# Editing an antibody Fv against YgiN

The target is the quinol monooxygenase YgiN from Chloroflexota: METHVIIGFKIKPDQVDKFTTHIKKIIPDTRSFEGCIDVGFYFNSDDENDLVVFESWESRAHYEKYFAWRTETGALGAIASYLDDEPSIRYLTKSDI

The starting Fv, with its heavy chain (HC) and light chain (LC) each numbered sequentially: VH: QVQLQESGPGLVKPSETLSLTCSVSGGKLKNTLATWIRQPPGKGLEWVGYIFPFGTAYYNPSLKSRITISVAPSKNHFSLELTSMTAADTAVYYCARTSLWFGNFLDYWGQGTLVTVSS VL: DIVMTQSPVSLPVTPGEPASISCNSSQSLDNEYGYVGLDWYLQKPGQSPKLMIYLDSLDDFGVPDRFSGSGSGTDFTLKISRVEAEDVGVYYCMQFLKPPYTFGPGTRVDIK

A model of the two together, with the target as the first chain:
């Protein structure tokens, strides 16, 4: 079942450019990872340090394997210094509403 | 404040299975990489393995065939089973945690529980 | 497996004087994403290990100013600018870069 992931990042005031540069470096591997359908990045129009990521994956298991791989490679630890707070994460499925 | 507490038997017979539980309070496992570390008496620290909140586990290859780490996020605890215990497995067992997102350090540790393998 | 070594094995110290502990890894701990996967833990007698220093790129959460970590690649140092009595215990370095995660054998710091 297709899974959508919404991630909220709170970036330190003076670290947005460094964070964005880092994300641009790693994101090609995300987009090519098995089961990744789409990844979109959206800044909050009212808060330039608030970034939301919308991802679509073929299944929750595909995303979980990707997340574990990012942990193992150290990519997540590398972004920790740019953040003010723990990111939020939500796993969603499409509703018939 | 996050607190971790190990529980389980202090004495295990050779060839039997060790079963330990770590209870977490003051925080939730859903943002946690749940970890087991052990320390033989008078010796150094050994990483046993960890588990994600969604149930994916990684094990030290030296123990891989004997380990099962499980997580119960709704109960806010995780567990370790280690089969075919020998004297070499006598150690203090610690549970510890890492943030999923800041997962480059073990910031909270349990007090540890001594497990002795003796006939 | 990344093998971690530490020196010295035992470090007798005099309160008020500096101390230095070395940690070496069999492989570079520099990550291609710009962080260093090396942490330091202190285990006081009868206690669980406690985190002392992690990643140079993260400023510390409650670590006394007298402690500092440095290094990159395979060579790392923990320095105590002025040793205090409560600093005694065993110091372990740990690589948290690549599984299986491994600790150094420890350096025992004791008052002379």
């Amino acid at each position: 079942m297709e899974t959508h992931v919404i991630i909220g990042f709170k970036i330190k005031p003076d670290q947005v450019d460094k964070f964005t540069t880092h994300i641009k470096k790693i994101i090609p591997d995300t987009r090519s990872f098995e089961g990744c359908i789409d990844v979109g990045f959206y800044f909050n129009s009212d808060d330039e340090n608030d970034l939301v990521v919308f991802e679509s994956w073929e299944s929750r298991a595909h995303y979980e394997k990707y997340f574990a791989w990012r942990t193992e490679t150290g990519a997540l630890g590398a972004i920790a210094s740019y953040l003010d707070d723990e990111p939020s994460i939500r796993y969603l499925t499409k509703s018939d509403i | 404040q996050v607190q971790l507490q190990e529980s389980g038997p202090g004495l295990v017979k050779p060839s039997e299975t060790l079963s330990l539980t770590c209870s977490v309070s003051g925080g939730k496992l859903k943002n946690t990489l749940a970890t087991w570390i052990r320390q033989p008496p008078g010796k150094g620290l050994e990483w046993v393995g960890y588990i994600f909140p969604f149930g994916t586990a990684y094990y030290n290859p030296s123990l891989k065939s004997r380990i099962t780490i499980s997580v119960a996020p709704s109960k806010n605890h995780f567990s370790l089973e280690l089969t075919s215990m020998t004297a070499a497995d006598t150690a203090v067992y610690y549970c510890a945690r890492t943030s999923l997102w800041f997962g480059n350090f073990l910031d909270y540790w349990g007090q540890g529980t001594l497990v002795t393998v003796s006939s | 497996d990344i093998v971690m070594t530490q020196s010295p094995v035992s470090l007798p110290v005099t309160p008020g004087e500096p101390a230095s502990i070395s940690c070496n890894s069999s492989q570079s701990l520099d990550n291609e994403y710009g962080y260093v996967g090396l942490d330091w833990y202190l285990q006081k007698p009868g206690q669980s290990p406690k985190l002392m220093i992690y990643l140079d790129s993260l400023d510390d959460f409650g670590v006394p100013d007298r402690f500092s970590g440095s290094g990159s690649g395979t060579d790392f140092t923990l320095k105590i600018s002025r040793v205090e009595a409560e600093d005694v215990g065993v110091y372990y370095c740990m690589q948290f870069l690549k599984p299986p995660y491994t600790f150094g054998p420890g350096t025992r710091v004791d008052i002379k």

All structures and effects described here come from computation, and none has been measured experimentally.

## The aromatic contacts and their neighbors

The first variant, HC N31S + F52P, is predicted to bind far worse than its parent, the starting design. In the parent, HC N31 rests against target E86, and HC F52 covers target F67, A68 and T71. Proline removes that ring and may distort CDR-H2, but the variant cannot be placed reliably, so its contacts are unknown.

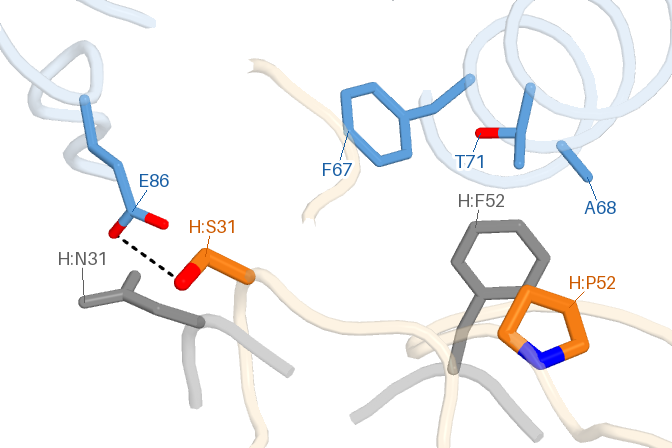
HC N31S + F52P with target F67, A68, T71 and E86, showing old side chains in gray, new ones in orange and target residues in blue. The close-ups each come from a single predicted structure, whose polar contacts are dashed; the description keeps to bonds found in a majority of the models.

HC F102L + LC L58F leaves predicted affinity about the same, and the parent stays. HC F102 meets target A80, L83, D85 and E86, whereas leucine only grazes A80. LC position 58 loses its contact with target S81. The contacts do not explain why these losses cost so little.

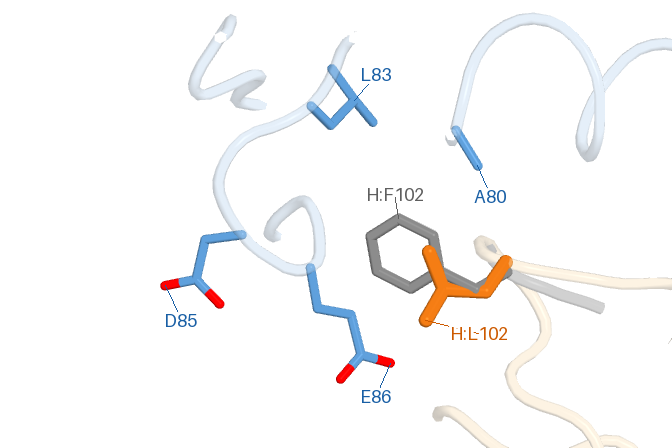
HC F102L with target A80, L83, D85 and E86.

With HC N31F + W101L, computed binding goes down. The parent's HC W101 lies against target I7, F9, F67 and P87, a hydrophobic patch suited to a broad ring. Leucine may cover it less well, and phenylalanine at HC 31 offers target E86 no polar partner. Neither idea can be checked, as the variant's placement is uncertain.

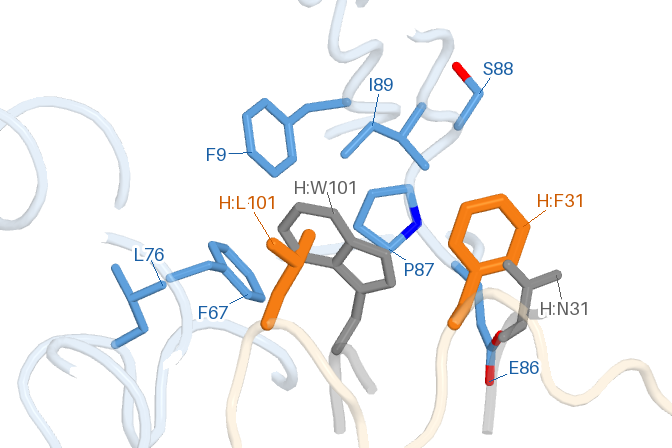
HC N31F + W101L with target F9, F67, L76, E86, P87 and I89.

LC Y33W + L58F is predicted to bind much like the parent and is not kept. LC Y33 touches target I26, T73 and A75 and hydrogen-bonds to R70. Tryptophan spreads across target H22, I26, G74, A75 and A78 and bonds to the T73 backbone instead. LC F58 only brushes target A80, while HC F52 and F54 both lose target F67, so gains and losses may cancel.

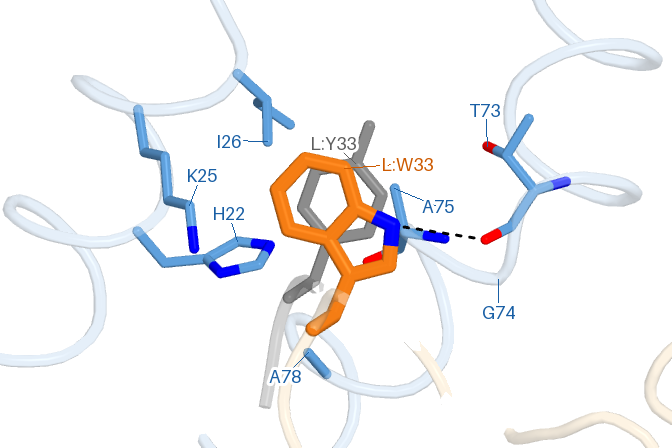
LC Y33W with target H22, I26, T73, G74, A75 and A78.

Predicted affinity is lower for HC N31K + F54Y. Lysine could in principle pair with target E86, and tyrosine adds just a hydroxyl to the ring that meets target E64 and F67. Yet the variant has no dependable modelled position, leaving the cause open.

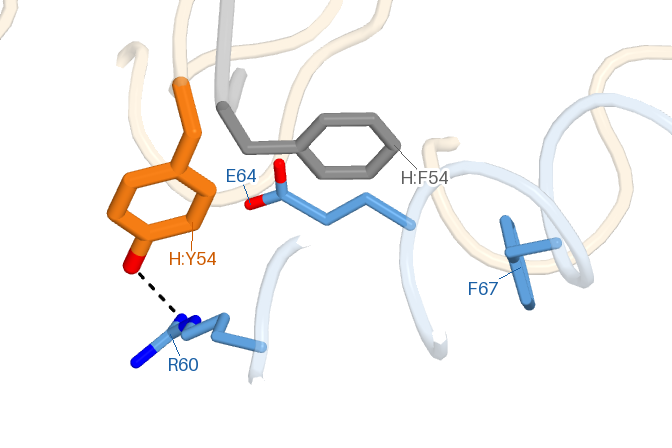
HC F54Y with target R60, E64 and F67.

HC L100R + LC S57F is predicted to bind worse. HC L100 sits against target F67, but arginine lies against target E86 instead, without a salt bridge. HC F102 also loses target D85 and E86, and LC L58 loses target S81. LC position 57 makes no stable contact in either form, so putting a charge in place of a hydrophobic contact is a plausible cause.

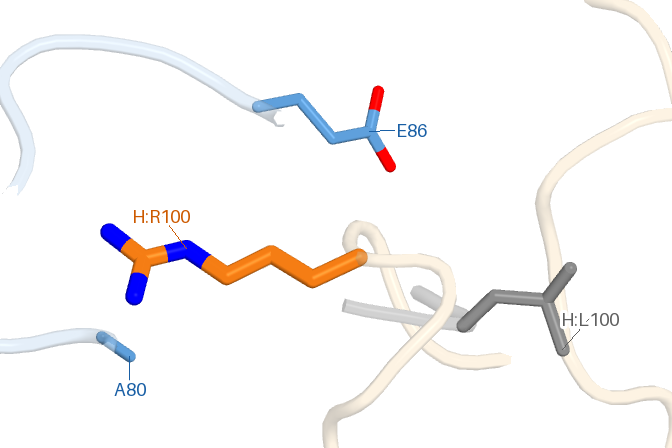
HC L100R with target A80 and E86, the parent overlaid on the new pose.

## Around target E72 and E86

For HC Y58R + S99N, computed binding goes up sharply, making it the new parent. HC Y58 leans on target A68, whereas arginine forms a salt bridge with target E72. HC S99 scarcely reaches target E86, but the longer asparagine hydrogen-bonds to it. HC Y50 also gains a hydrogen bond to target E72 and LC Y33 reaches target A78, though LC L58 leaves target S81. Pairing both carboxylates probably drives the gain, but the edits' shares cannot be separated.

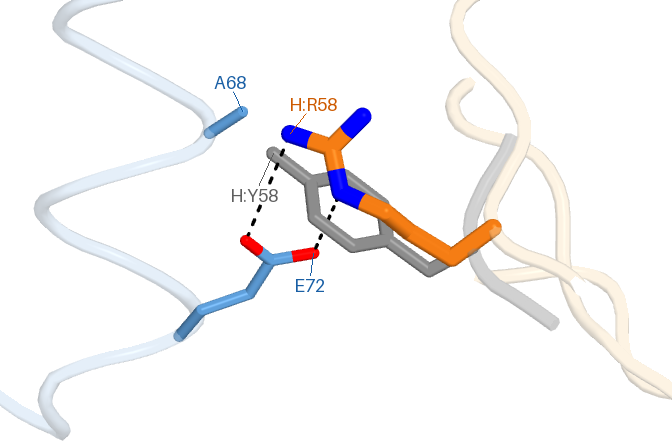
HC Y58R with target A68 and E72.

Against this parent, HC N31G + LC Y33L has lower predicted affinity. HC N31 now hydrogen-bonds to target E86, a bond that glycine gives up. Leucine at LC 33 keeps target H22, I26 and A75 but loses G74, A78 and the hydrogen bond to R70. LC Y35 also loses its bond to the target G74 backbone. Both edits remove polar groups, and either could be responsible.

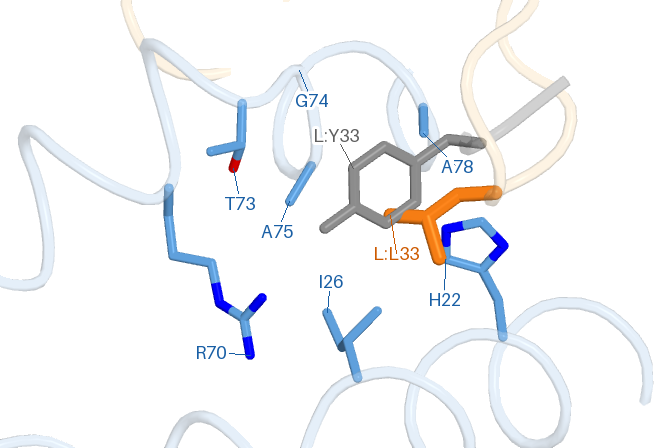
LC Y33L with target H22, I26, R70, G74, A75 and A78.

## CDR-H3 and the patch around target F67

HC L100I + W101L is predicted to bind worse. Isoleucine keeps target F67 and adds T71. Leucine at HC 101 still meets target F67, P87 and I89, but misses F9, L76 and I79, which the tryptophan reaches in this parent. Poorer coverage of that hydrophobic surface is a likely cost, although HC F52 and LC Y33 lose contacts too.

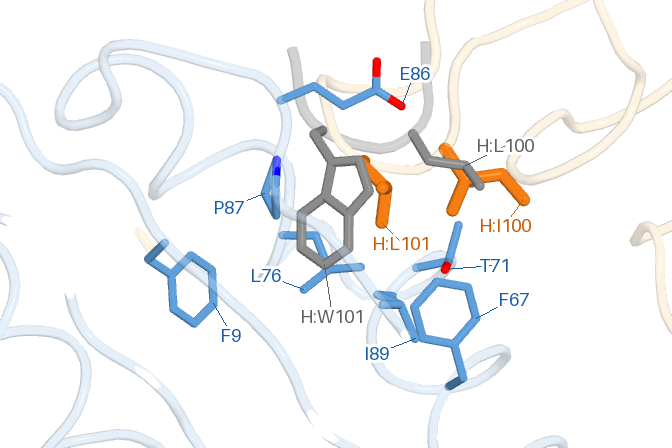
HC L100I + W101L with target F9, F67, T71, L76, P87 and I89.

Predicted affinity is higher with HC L100I + LC Y35D, and both edits pass into the parent. Isoleucine again adds target T71, this time with HC W101 intact. LC Y35 touches target G74, G77 and A78 and bonds to the G74 backbone, while aspartate only skims A78. HC F52 loses target F67, and LC N31 its bond to the target T73 backbone. The β-branched isoleucine may fit the helix better, but with so much lost, the contacts do not fully explain the gain.

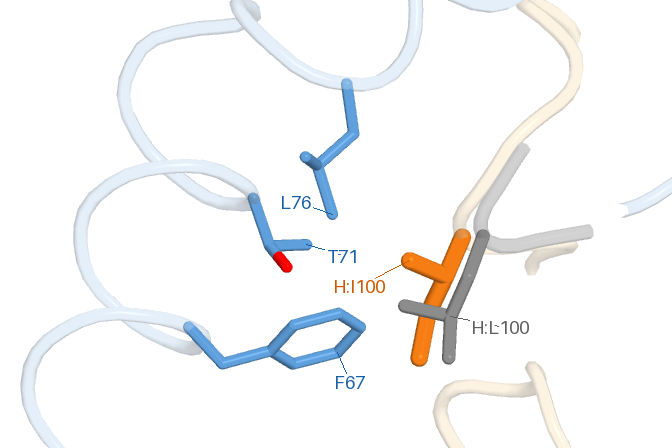
HC L100I with target F67, T71 and L76.

Computed binding goes down with HC W101L + LC E32I. The Fv shifts, and HC L101 gives up target F9, L76, I79 and A80 while picking up I7 and I89. LC I32 finds target W69 where glutamate had no lasting contact, but HC N31 loses its hydrogen bond to target E86. HC W101L has now fared poorly with three different partners, which suggests that the large ring matters.

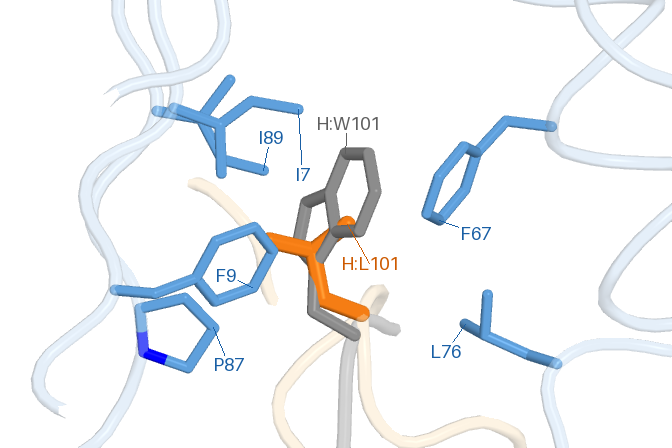
HC W101L with target I7, F9, F67, L76, P87 and I89, the parent overlaid on the new pose.

HC F54I + N99Y is predicted to bind far worse. Isoleucine retains target E64 and F67 and adds Y91, and tyrosine still hydrogen-bonds to target E86. Nearby, HC F102 loses target A80 and E86, while HC I100 and N104 gain contacts. The bulky tyrosine may rearrange CDR-H3, but these changes hardly account for so large a drop.

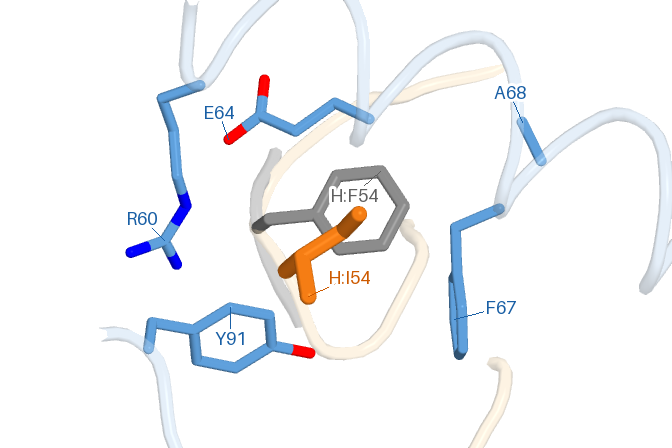
HC F54I with target R60, E64, F67, A68 and Y91.

## The rim and the polar contacts

Predicted affinity holds about level with HC A57P + N104L, so the parent stays. Neither original residue contacts the target consistently. Nor does the proline, and the leucine only brushes target T71 and E72, probably too lightly to matter.

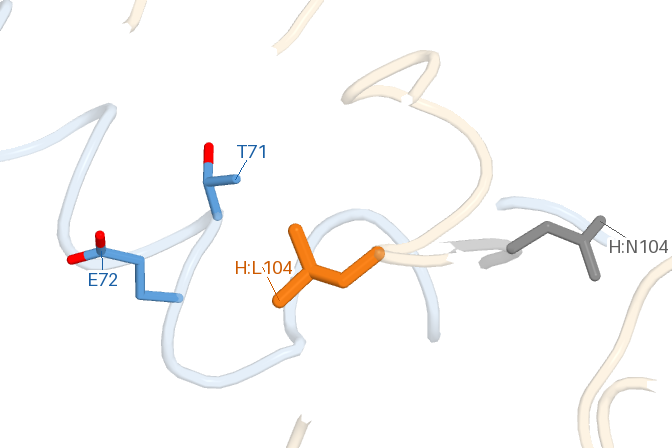
HC N104L with target T71 and E72, the parent overlaid on the new pose.

HC L106I + LC G37Q leaves computed binding essentially unchanged and is not carried forward. Neither position has a stable target contact before or after, which fits the neutral result.

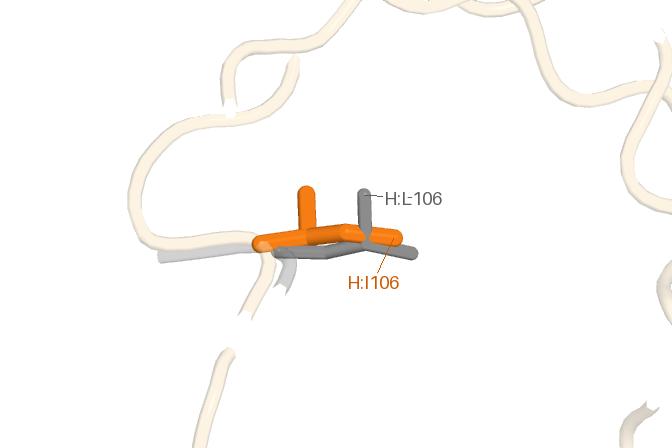
HC L106I, with no target residue near enough to draw.

With HC R58M + N99E, predicted affinity is far lower. Uncharged methionine loses the salt bridge to target E72, and HC Y50 and F52 lose that residue as well. Glutamate at HC 99 gives up the hydrogen bond to target E86 and may be repelled by it. HC I100 also leaves target T71. The drop supports a role for the polar pairings, without showing which matters more.

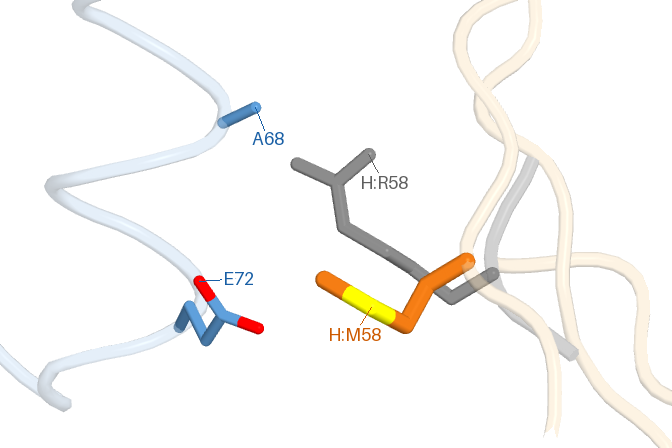
HC R58M with target A68 and E72.

## The whole interface

The best design carries HC Y58R + S99N + L100I + LC Y35D. It is predicted to bind far better than the start, with a confidently modelled interface.

Its sequence: VH: QVQLQESGPGLVKPSETLSLTCSVSGGKLKNTLATWIRQPPGKGLEWVGYIFPFGTARYNPSLKSRITISVAPSKNHFSLELTSMTAADTAVYYCARTNIWFGNFLDYWGQGTLVTVSS VL: DIVMTQSPVSLPVTPGEPASISCNSSQSLDNEYGDVGLDWYLQKPGQSPKLMIYLDSLDDFGVPDRFSGSGSGTDFTLKISRVEAEDVGVYYCMQFLKPPYTFGPGTRVDIK

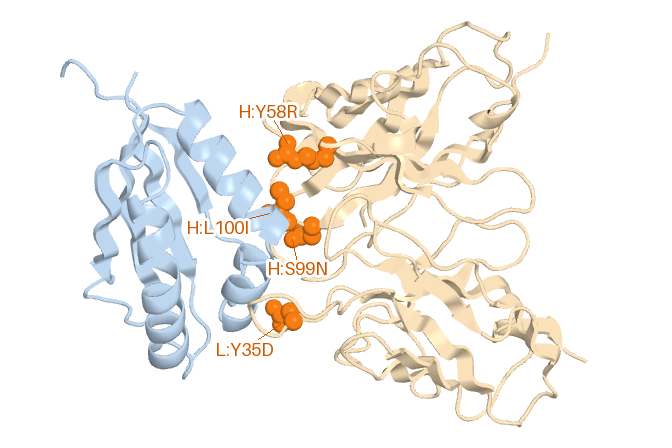
The final complex, with the target pale blue, the Fv pale orange and side chains that differ from the start as orange spheres.

The predictions favor a hydrophobic center combined with partners for two target glutamates. At the center, HC W101 spreads a large aromatic ring over target F9, F67, L76, I79, A80 and P87, and the aliphatic HC I100 meets target F67 and T71. The rings of HC F52 and F54 line the target helix from E64 to E72, while LC Y33 covers target H22, G74, A75 and A78.

Target E72 is best served by a positive charge at HC R58, backed by a hydrogen bond from HC Y50. Target E86 pairs with the compact, neutral donors HC N31 and N99. Leucine at HC 102 and tryptophan at LC 33 appear tolerated in the starting design, and edits confined to positions without target contacts bring no predicted gain.

Because every variant pairs two edits, rules for single positions remain inferences. Within that limit, the predictions argue against shrinking HC W101, putting a charge at HC 100 or proline at HC 52, replacing HC N31, removing the charge at HC 58, and placing a bulky or acidic side chain at HC 99.